The target is the HTH-type DNA-binding transcriptional activator EutR from Gammaproteobacteria.

Target sequence: MLDLCNQLHVSRRTLQNAFHAILGIGPNAWLKRIRLNAVRRELISPWSQSSTVKEAAMQWGFWHLGQFATDYQQLFAEKPSLTLHQRMRQWM

Starting minibinder sequence: MSSKFEIVEELFREIRELYKKYRENRDINVKDLREYVAEQGSKLGGVDKKFDAFVALMKFAIIISKDDEDFEEFLQMIKDKMKKYIEKKS

Folding the sequences together gives this model.
């Protein structure tokens, strides 16, 4: 977060205020959404080196797998295990 | 109203072009984005504090996004909010 503020030439307060005023969420919530998107892209991809939901989630910094699964399902309206299972059907 | 929406469309088209350049060369300076957006903002009824918030989010979208889909998702959200903001001002 601090390194991003330096690149943006804005204070952390300014960035947080912009996010809440315009989007109604914080910048950390958006960064988590980006990480969840990255996990989903990995679960779908037939070229992924991750063979389990756990491996994909941990690669993107999700160490609390119960909370990850809840957050993932809230964003994508499906469990991450279902996403991985559908990769096998879609690409086979 | 429709000309203001056209200005918004042009603005976001140019932000996409800046993103493509930034992705190719991370040394590209995004500092001038505020001046460019302020010029377009004067056409949209003036530059205010909420407009500065939009600029901060546009910079964030360009710098943080490493995947085109993430960038487009974020940029579309910002654009939708800007259109609604402009509607309320008119």
């Amino acid at each position: 977060m601090l390194d991003l503020c330096n690149q943006l030439h804005v204070s952390r307060r300014t960035l947080q205020n912009a996010f809440h005023a315009i989007l109604g969420i914080g910048p950390n919530a958006w960064l988590k959404r980006i990480r969840l998107n990255a996990v989903r892209r990995e679960l779908i991809s037939p070229w992924s080196q991750s063979s389990t939901v756990k491996e994909a989630a941990m690669q993107w910094g999700f160490w609390h797998l119960g909370q990850f699964a809840t957050d993932y399902q809230q964003l994508f309206a499906e469990k991450p295990s279902l996403t991985l299972h559908q990769r096998m059907r879609q690409w086979m | 109203m429709s000309s203001k929406f056209e200005i918004v469309e042009e603005l976001f088209r140019e932000i996409r072009e800046l993103y493509k350049k930034y992705r190719e060369n991370r040394d590209i300076n995004v500092k001038d984005l505020r001046e460019y957006v302020a010029e377009q903002g004067s056409k949209l009824g003036g530059v205010d504090k909420k407009f500065d918030a939009f600029v901060a989010l546009m910079k964030f979208a360009i710098i943080i996004s490493k995947d085109d889909e993430d960038f487009e998702e974020f940029l579309q959200m910002i654009k939708d909010k800007m259109k609604k903001y402009i509607e309320k001002k008119s």

All structures and changes in binding described here are computational predictions, with no measurement to confirm them.

## Variant 1: A56T+I64M

A56T+I64M scores above the starting design and becomes the template. Both sites lie in binder helix 3. A56 only grazes target A18, whereas the larger threonine rests against both A18 and L15. M64 keeps the contact isoleucine had with target L4, and binder F60 now reaches L4 too. Fuller coverage of this nonpolar surface may explain the gain, though neither substitution can be credited alone.

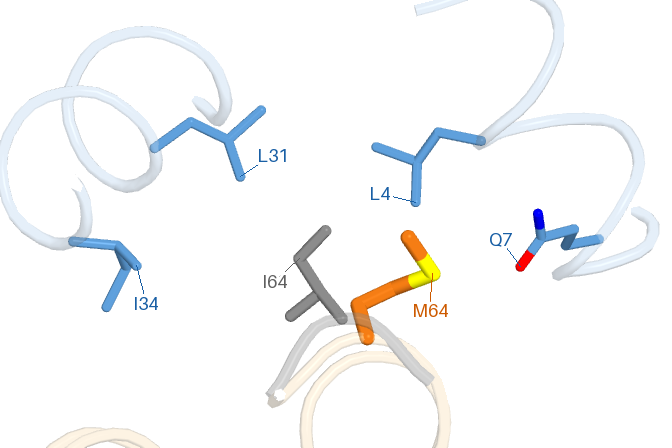
Binder I64M near target L4, Q7, L31 and I34, with the old side chain in gray, the new one in orange and target residues in blue. These views use one predicted model apiece and draw its polar contacts as dashes; a bond that most other predictions lack is treated as absent in the text.

## Variant 2: F54L

With F54L, the modelled interface deteriorates, and the template keeps F54. Either side chain at this helix 3 position touches target I22. The partner is unchanged, so the likely difference is that a broad aromatic ring covers the isoleucine better than leucine does.

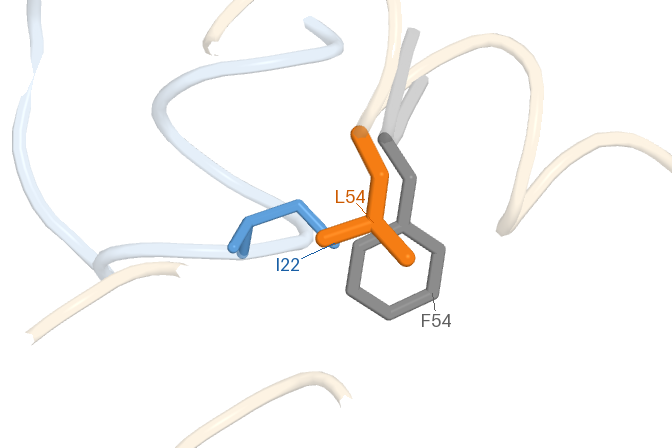
Binder F54L beside target I22.

## Variant 3: L57E

L57E comes out far behind in the prediction and is dropped. In the template, L57 of helix 3 sits among target A18, F19, I22 and L23. The variant has no reliably modelled binding arrangement, probably because a carboxylate would have to shed its water in a hydrophobic patch with no countercharge.

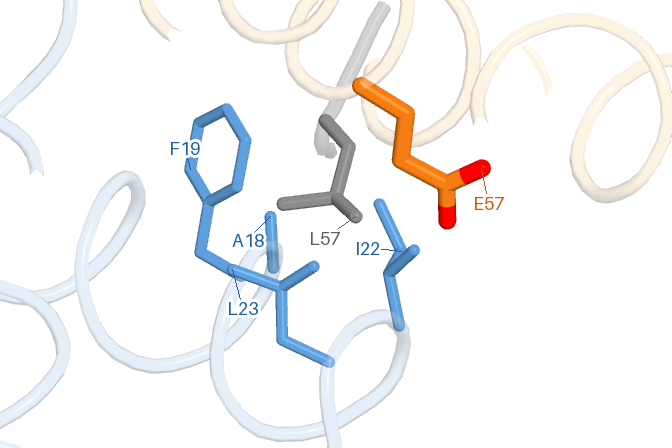
Binder L57E with target A18, F19, I22 and L23.

## Variant 4: L57F+M77L

L57F+M77L scores far below the template, which stays as it is. The complex cannot be modelled with confidence, so the new contacts are unknown. Phenylalanine may crowd the space that L57 fills, or branched leucine may fit target L23 and W30 less well than the flexible M77 of helix 4. Preserving hydrophobicity is evidently not enough.

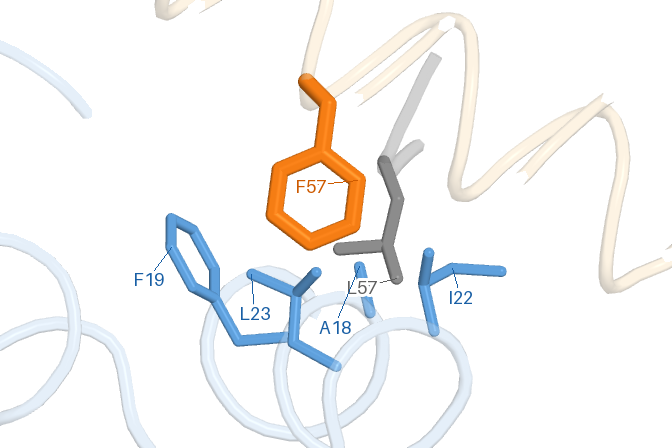
Binder L57F with target A18, F19, I22 and L23.

## Variant 5: F54Y+F60S+I63V+K81R

F54Y+F60S+I63V+K81R scores about level with the template and is not adopted. Binder F60 spans target L4, L8, F19 and W30, of which serine retains only F19. Meanwhile, binder M64 picks up F19, W30 and L31, and V63 adds L4 and Q7 to its L8 contact. Y54 stays on target I22, while R81 hydrogen-bonds to the I22 backbone and reaches L23. These gains plausibly offset the missing ring.

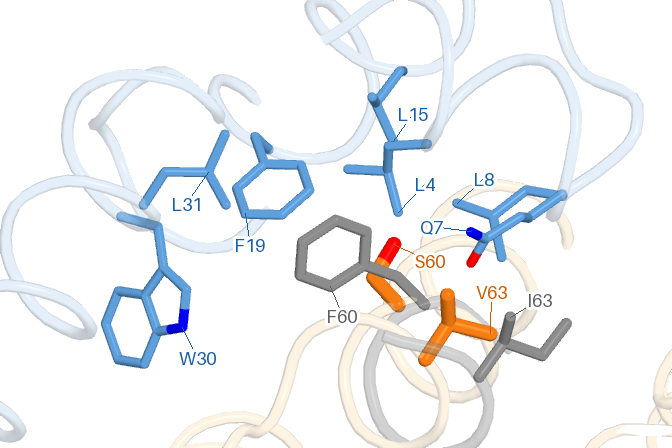
Binder F60S and I63V with target L4, Q7, L8, L15, F19, W30 and L31.

## Variant 6: F54M+L57I+K59H+E73D

The modelled interface deteriorates with F54M+L57I+K59H+E73D, so the template is unchanged. M54 and I57 keep their predecessors' partners, but H59 lacks the hydrogen bond from K59 to the target L8 backbone. In helix 4, E73 lies against target W30, forms a salt bridge with R33 and hydrogen-bonds to N37; the shorter aspartate holds none of these. Binder D70 also loses I34 and N37, and D67 packs less against R41. This eroded polar network is a plausible cause, though not an isolated one.

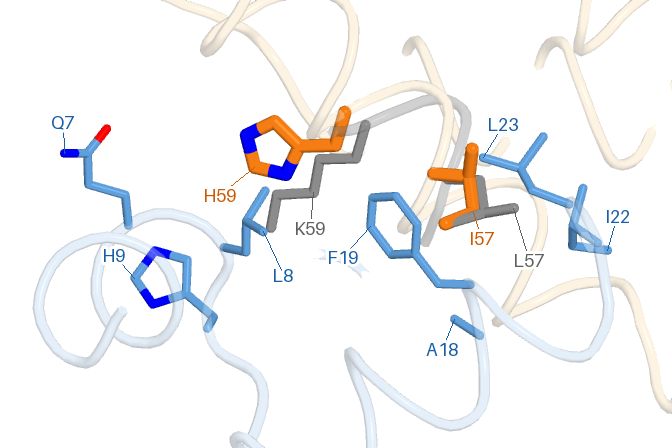
Binder L57I and K59H with target L8, A18, F19, I22 and L23.

## Variant 7: F60L+E73N+F74Y+M77E

F60L+E73N+F74Y+M77E falls far behind in the prediction and is set aside. No dependable complex emerges. All the replaced residues touch target W30 in the template, and F60 and F74 also touch F19. Putting a charge at 77 and a hydroxyl at 74 probably suits this nonpolar surface poorly, while N73 cannot form the salt bridge to target R33.

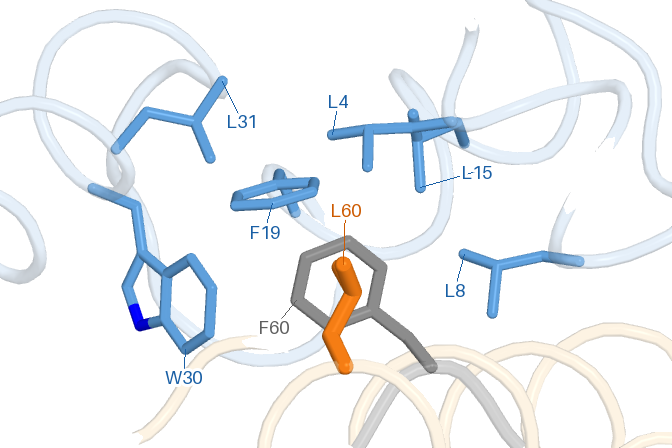
Binder F60L with target L4, L8, L15, F19, W30 and L31.

## Variant 8: A53V+L57M+E69L+K81E

A53V+L57M+E69L+K81E scores far below the template and is discarded. The model cannot place the binder reliably. Valine adds bulk where A53 meets target A18 and I22, methionine reshapes the neighbouring contact at 57, and L69 removes an acid that pairs with target R41. K81E reverses a charge beside I22. Any of these could contribute.

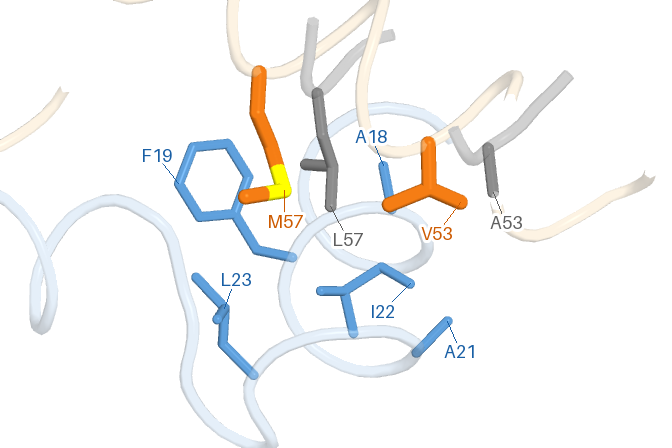
Binder L57M and A53V with target A18, F19, A21, I22 and L23.

## Variant 9: F60P+K81A

F60P+K81A comes out behind in the prediction and is not kept. P60 holds target L8 and F19 but gives up L4 and W30, and A81 hardly reaches I22. Binder L57 loses L23, and I63 loses L8. New contacts from M64 to target F19 and L31, and from K66 to I34, apparently do not compensate. Proline may also distort helix 3, since it lacks a backbone NH.

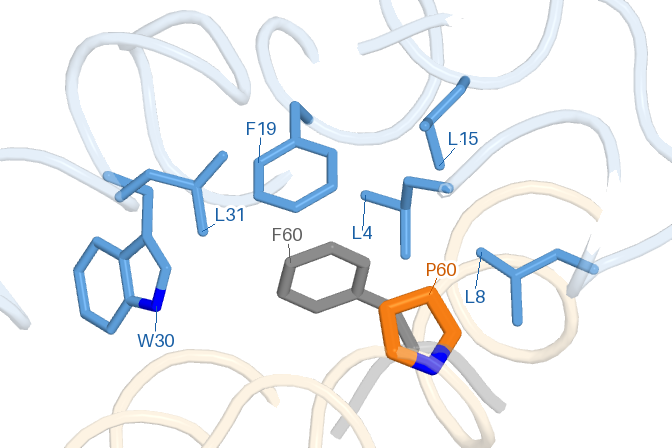
Binder F60P with target L4, L8, L15, F19, W30 and L31.

## Variant 10: F60V

F60V scores below the template, so F60 remains. Valine touches only target F19, leaving L4, L8 and W30. Farther away, binder E73 loses W30 and N37, and D67 no longer packs against R41. Serine was tolerated here in variant 5, but came with compensating contacts. Shrinking the ring without such help seems to leave the hydrophobic surface underfilled.

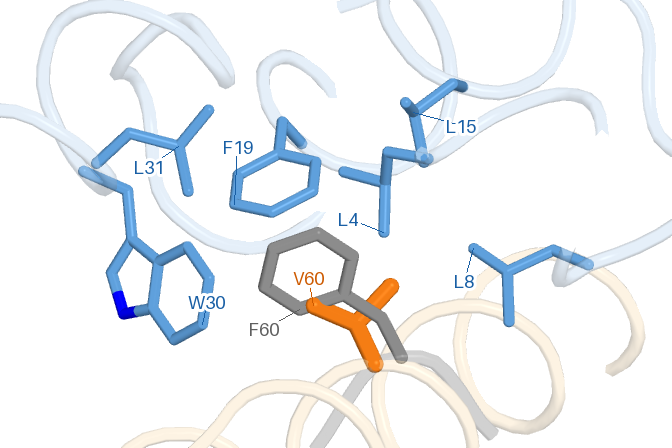
Binder F60V with target L4, L8, L15, F19, W30 and L31.

## Variant 11: K59Q

K59Q makes little difference to the prediction, and the template retains lysine. K59, in helix 3, lies against target L8 and hydrogen-bonds to its backbone, whereas glutamine only brushes that residue. The hydrogen bond therefore appears dispensable, perhaps because water can replace it.

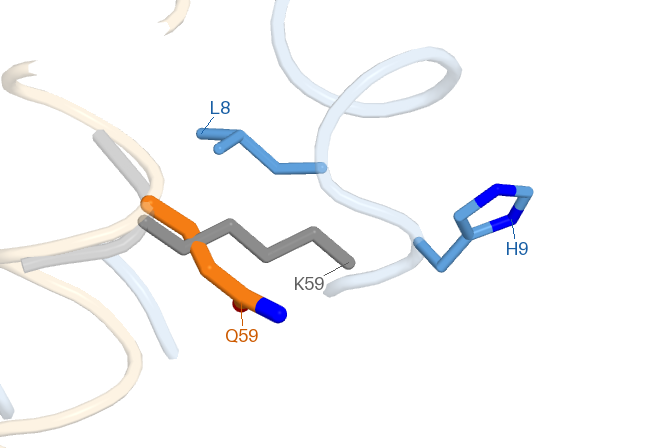
Binder K59Q near target L8 and H9.

## Variant 12: M1P+M77F

With M1P+M77F, the modelled interface deteriorates, and neither substitution is carried forward. Binder position 1 has no persistent target contact in either form. M77 bridges target L23 and W30, but phenylalanine touches only W30. The rigid ring is the likelier cause, as it may be unable to follow a surface that methionine bends to fit.

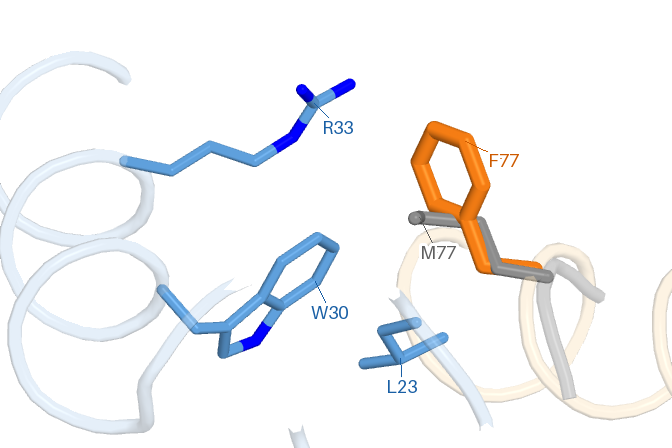
Binder M77F with target L23, W30 and R33.

## Variant 13: K59N+F74V

K59N+F74V scores below the template and is dropped. N59 has little contact with target L8, much like the tolerated Q59. That points toward helix 4, where V74 keeps target L23 and W30 but falls short of F19, losing an aromatic pairing that F74 provides. Binder T56 gains target V10 and K66 gains I34, without making up the difference.

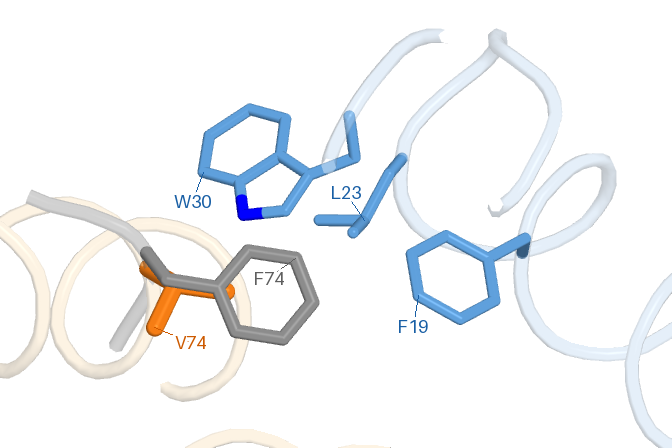
Binder F74V with target F19, L23 and W30.

## Variant 14: R34H+K59R+D70V+F74Y

R34H+K59R+D70V+F74Y comes out far behind in the prediction, leaving the template in place. Binder position 34 makes no steady target contact, and R59 preserves the interactions of lysine. In helix 4, V70 still touches target I34 but cannot make aspartate's hydrogen bond to N37 or salt bridge to R41. Y74 loses target F19 and E73 loses W30, although E69 packs closer to R41. Weakening polar and aromatic contacts together may explain the large drop.

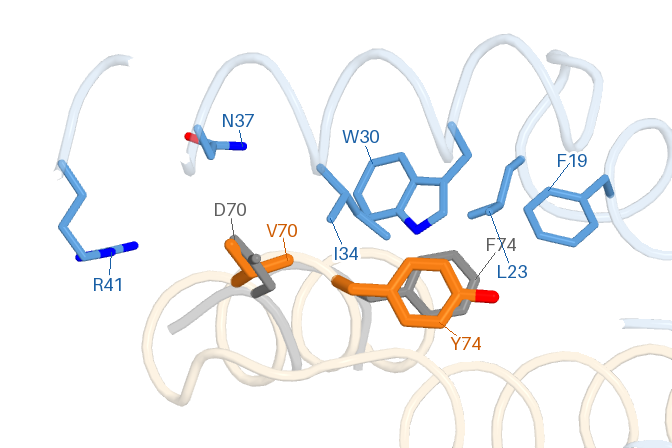
Binder F74Y and D70V with target F19, L23, W30, I34, N37 and R41.

## Variant 15: K50W+D70S

The modelled interface deteriorates with K50W+D70S, and the pair is not retained. W50, in the loop before helix 3, touches target I22 as lysine did, but binder F54 loses that contact. S70 trades the salt bridge with target R41 for a hydrogen bond and leaves I34 and N37. Packing of D67 against R41 and of E73 against W30 also lapses. Both the lost acid and competition for I22 could matter.

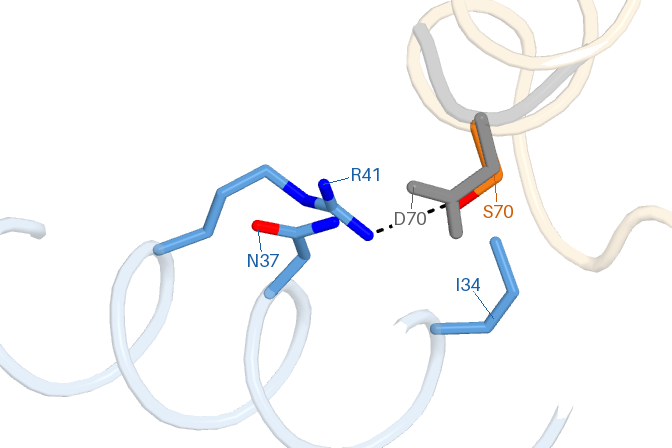
Binder D70S with target I34, N37 and R41.

## Variant 16: D67H

D67H scores above the template and replaces it. In the loop between helices 3 and 4, histidine keeps aspartate's packing against target R41 but gives up the salt bridge. The contacts do not explain the gain. Possibly binder E69 and D70 already satisfy the arginine, making another nearby acid less useful than a ring.

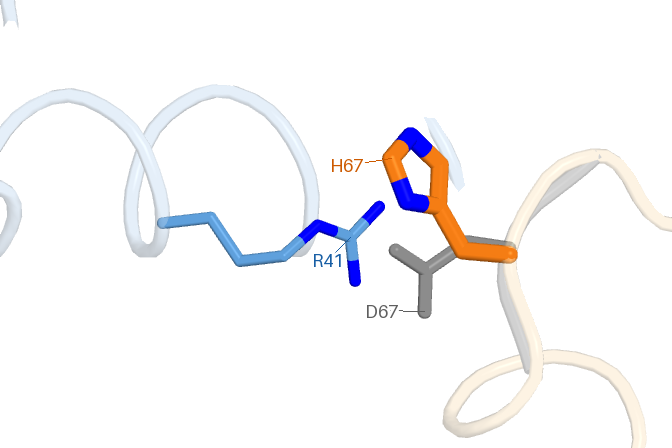
Binder D67H beside target R41.

## Variant 17: L11I+F54W+M64S+I78L

L11I+F54W+M64S+I78L comes out ahead in the prediction and becomes the template. Position 11, in helix 1, stays clear of the target. W54 presents a larger ring to target I22, and S64 still touches L4 despite its small size. L78 in helix 4 settles against target L23, which isoleucine only grazed. Binder K50 gains a hydrogen bond to the A21 backbone, K81 shifts from I22 to L23, and T56 loses L15. A closer fit around target A21 to L23 is a reasonable explanation, but the contributions cannot be separated.

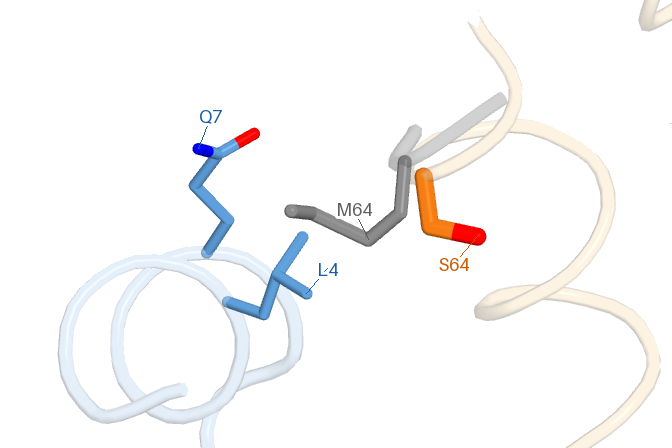
Binder M64S near target L4 and Q7.

## Variant 18: W54Q+F60L

W54Q+F60L scores below the template and is not adopted. Q54 still touches target I22, but binder K50 loses its hydrogen bond to A21. L60 keeps target L8, F19 and W30 and exchanges L15 for L4, while K59 gains contact with L8. Since most partners persist, the decline may reflect the smaller nonpolar surface offered once both rings are gone.

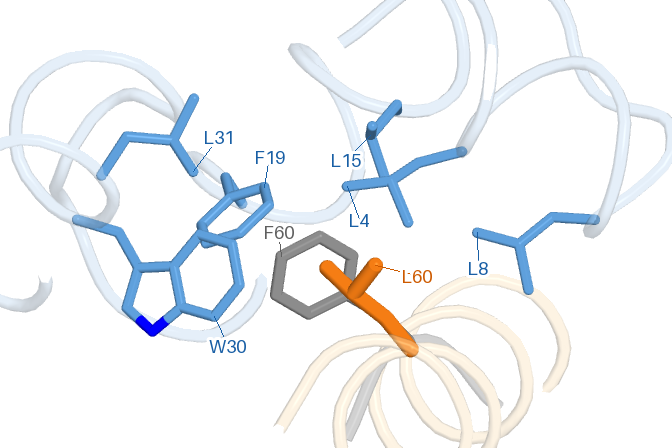
Binder F60L with target L4, L8, L15, F19, W30 and L31.

## Final design and target preferences

Variant 17 is the best design overall. It carries L11I+F54W+A56T+I64S+D67H+I78L relative to the start, scores far above it and has a confidently predicted interface.

Final sequence: MSSKFEIVEEIFREIRELYKKYRENRDINVKDLREYVAEQGSKLGGVDKKFDAWVTLMKFAIISSKHDEDFEEFLQMLKDKMKKYIEKKS

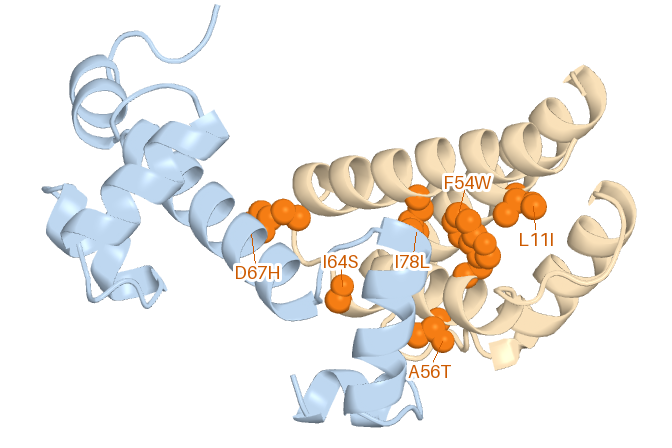
The final complex, with the target in pale blue, the binder in pale orange and side chains that differ from the start as orange spheres.

The predictions favor a closely fitted hydrophobic face on binder helices 3 and 4. L57 covers target A18, F19, I22 and L23, with small A53 and T56 alongside. Phenylalanines at 60 and 74 both meet F19 and W30, and flexible M77 spans L23 and W30. An aromatic residue at 54 suits I22, and the best design places leucine at 78 against L23.

Beside this face, the models favor acids of the right length: E73 for target R33 and N37, and D70 for N37 and R41. E69 also pairs with R41, while histidine is preferred to aspartate at 67. Positions 59 and 64 appear more permissive, accepting glutamine and serine, respectively.

The predictions argue against a charge at 57, a smaller side chain at 60 without compensating packing, and a leucine in place of the ring at 54. Replacing F74 or M77, or removing or shortening the acids at 70 and 73, also looks unfavorable, although that evidence comes only from combined substitutions.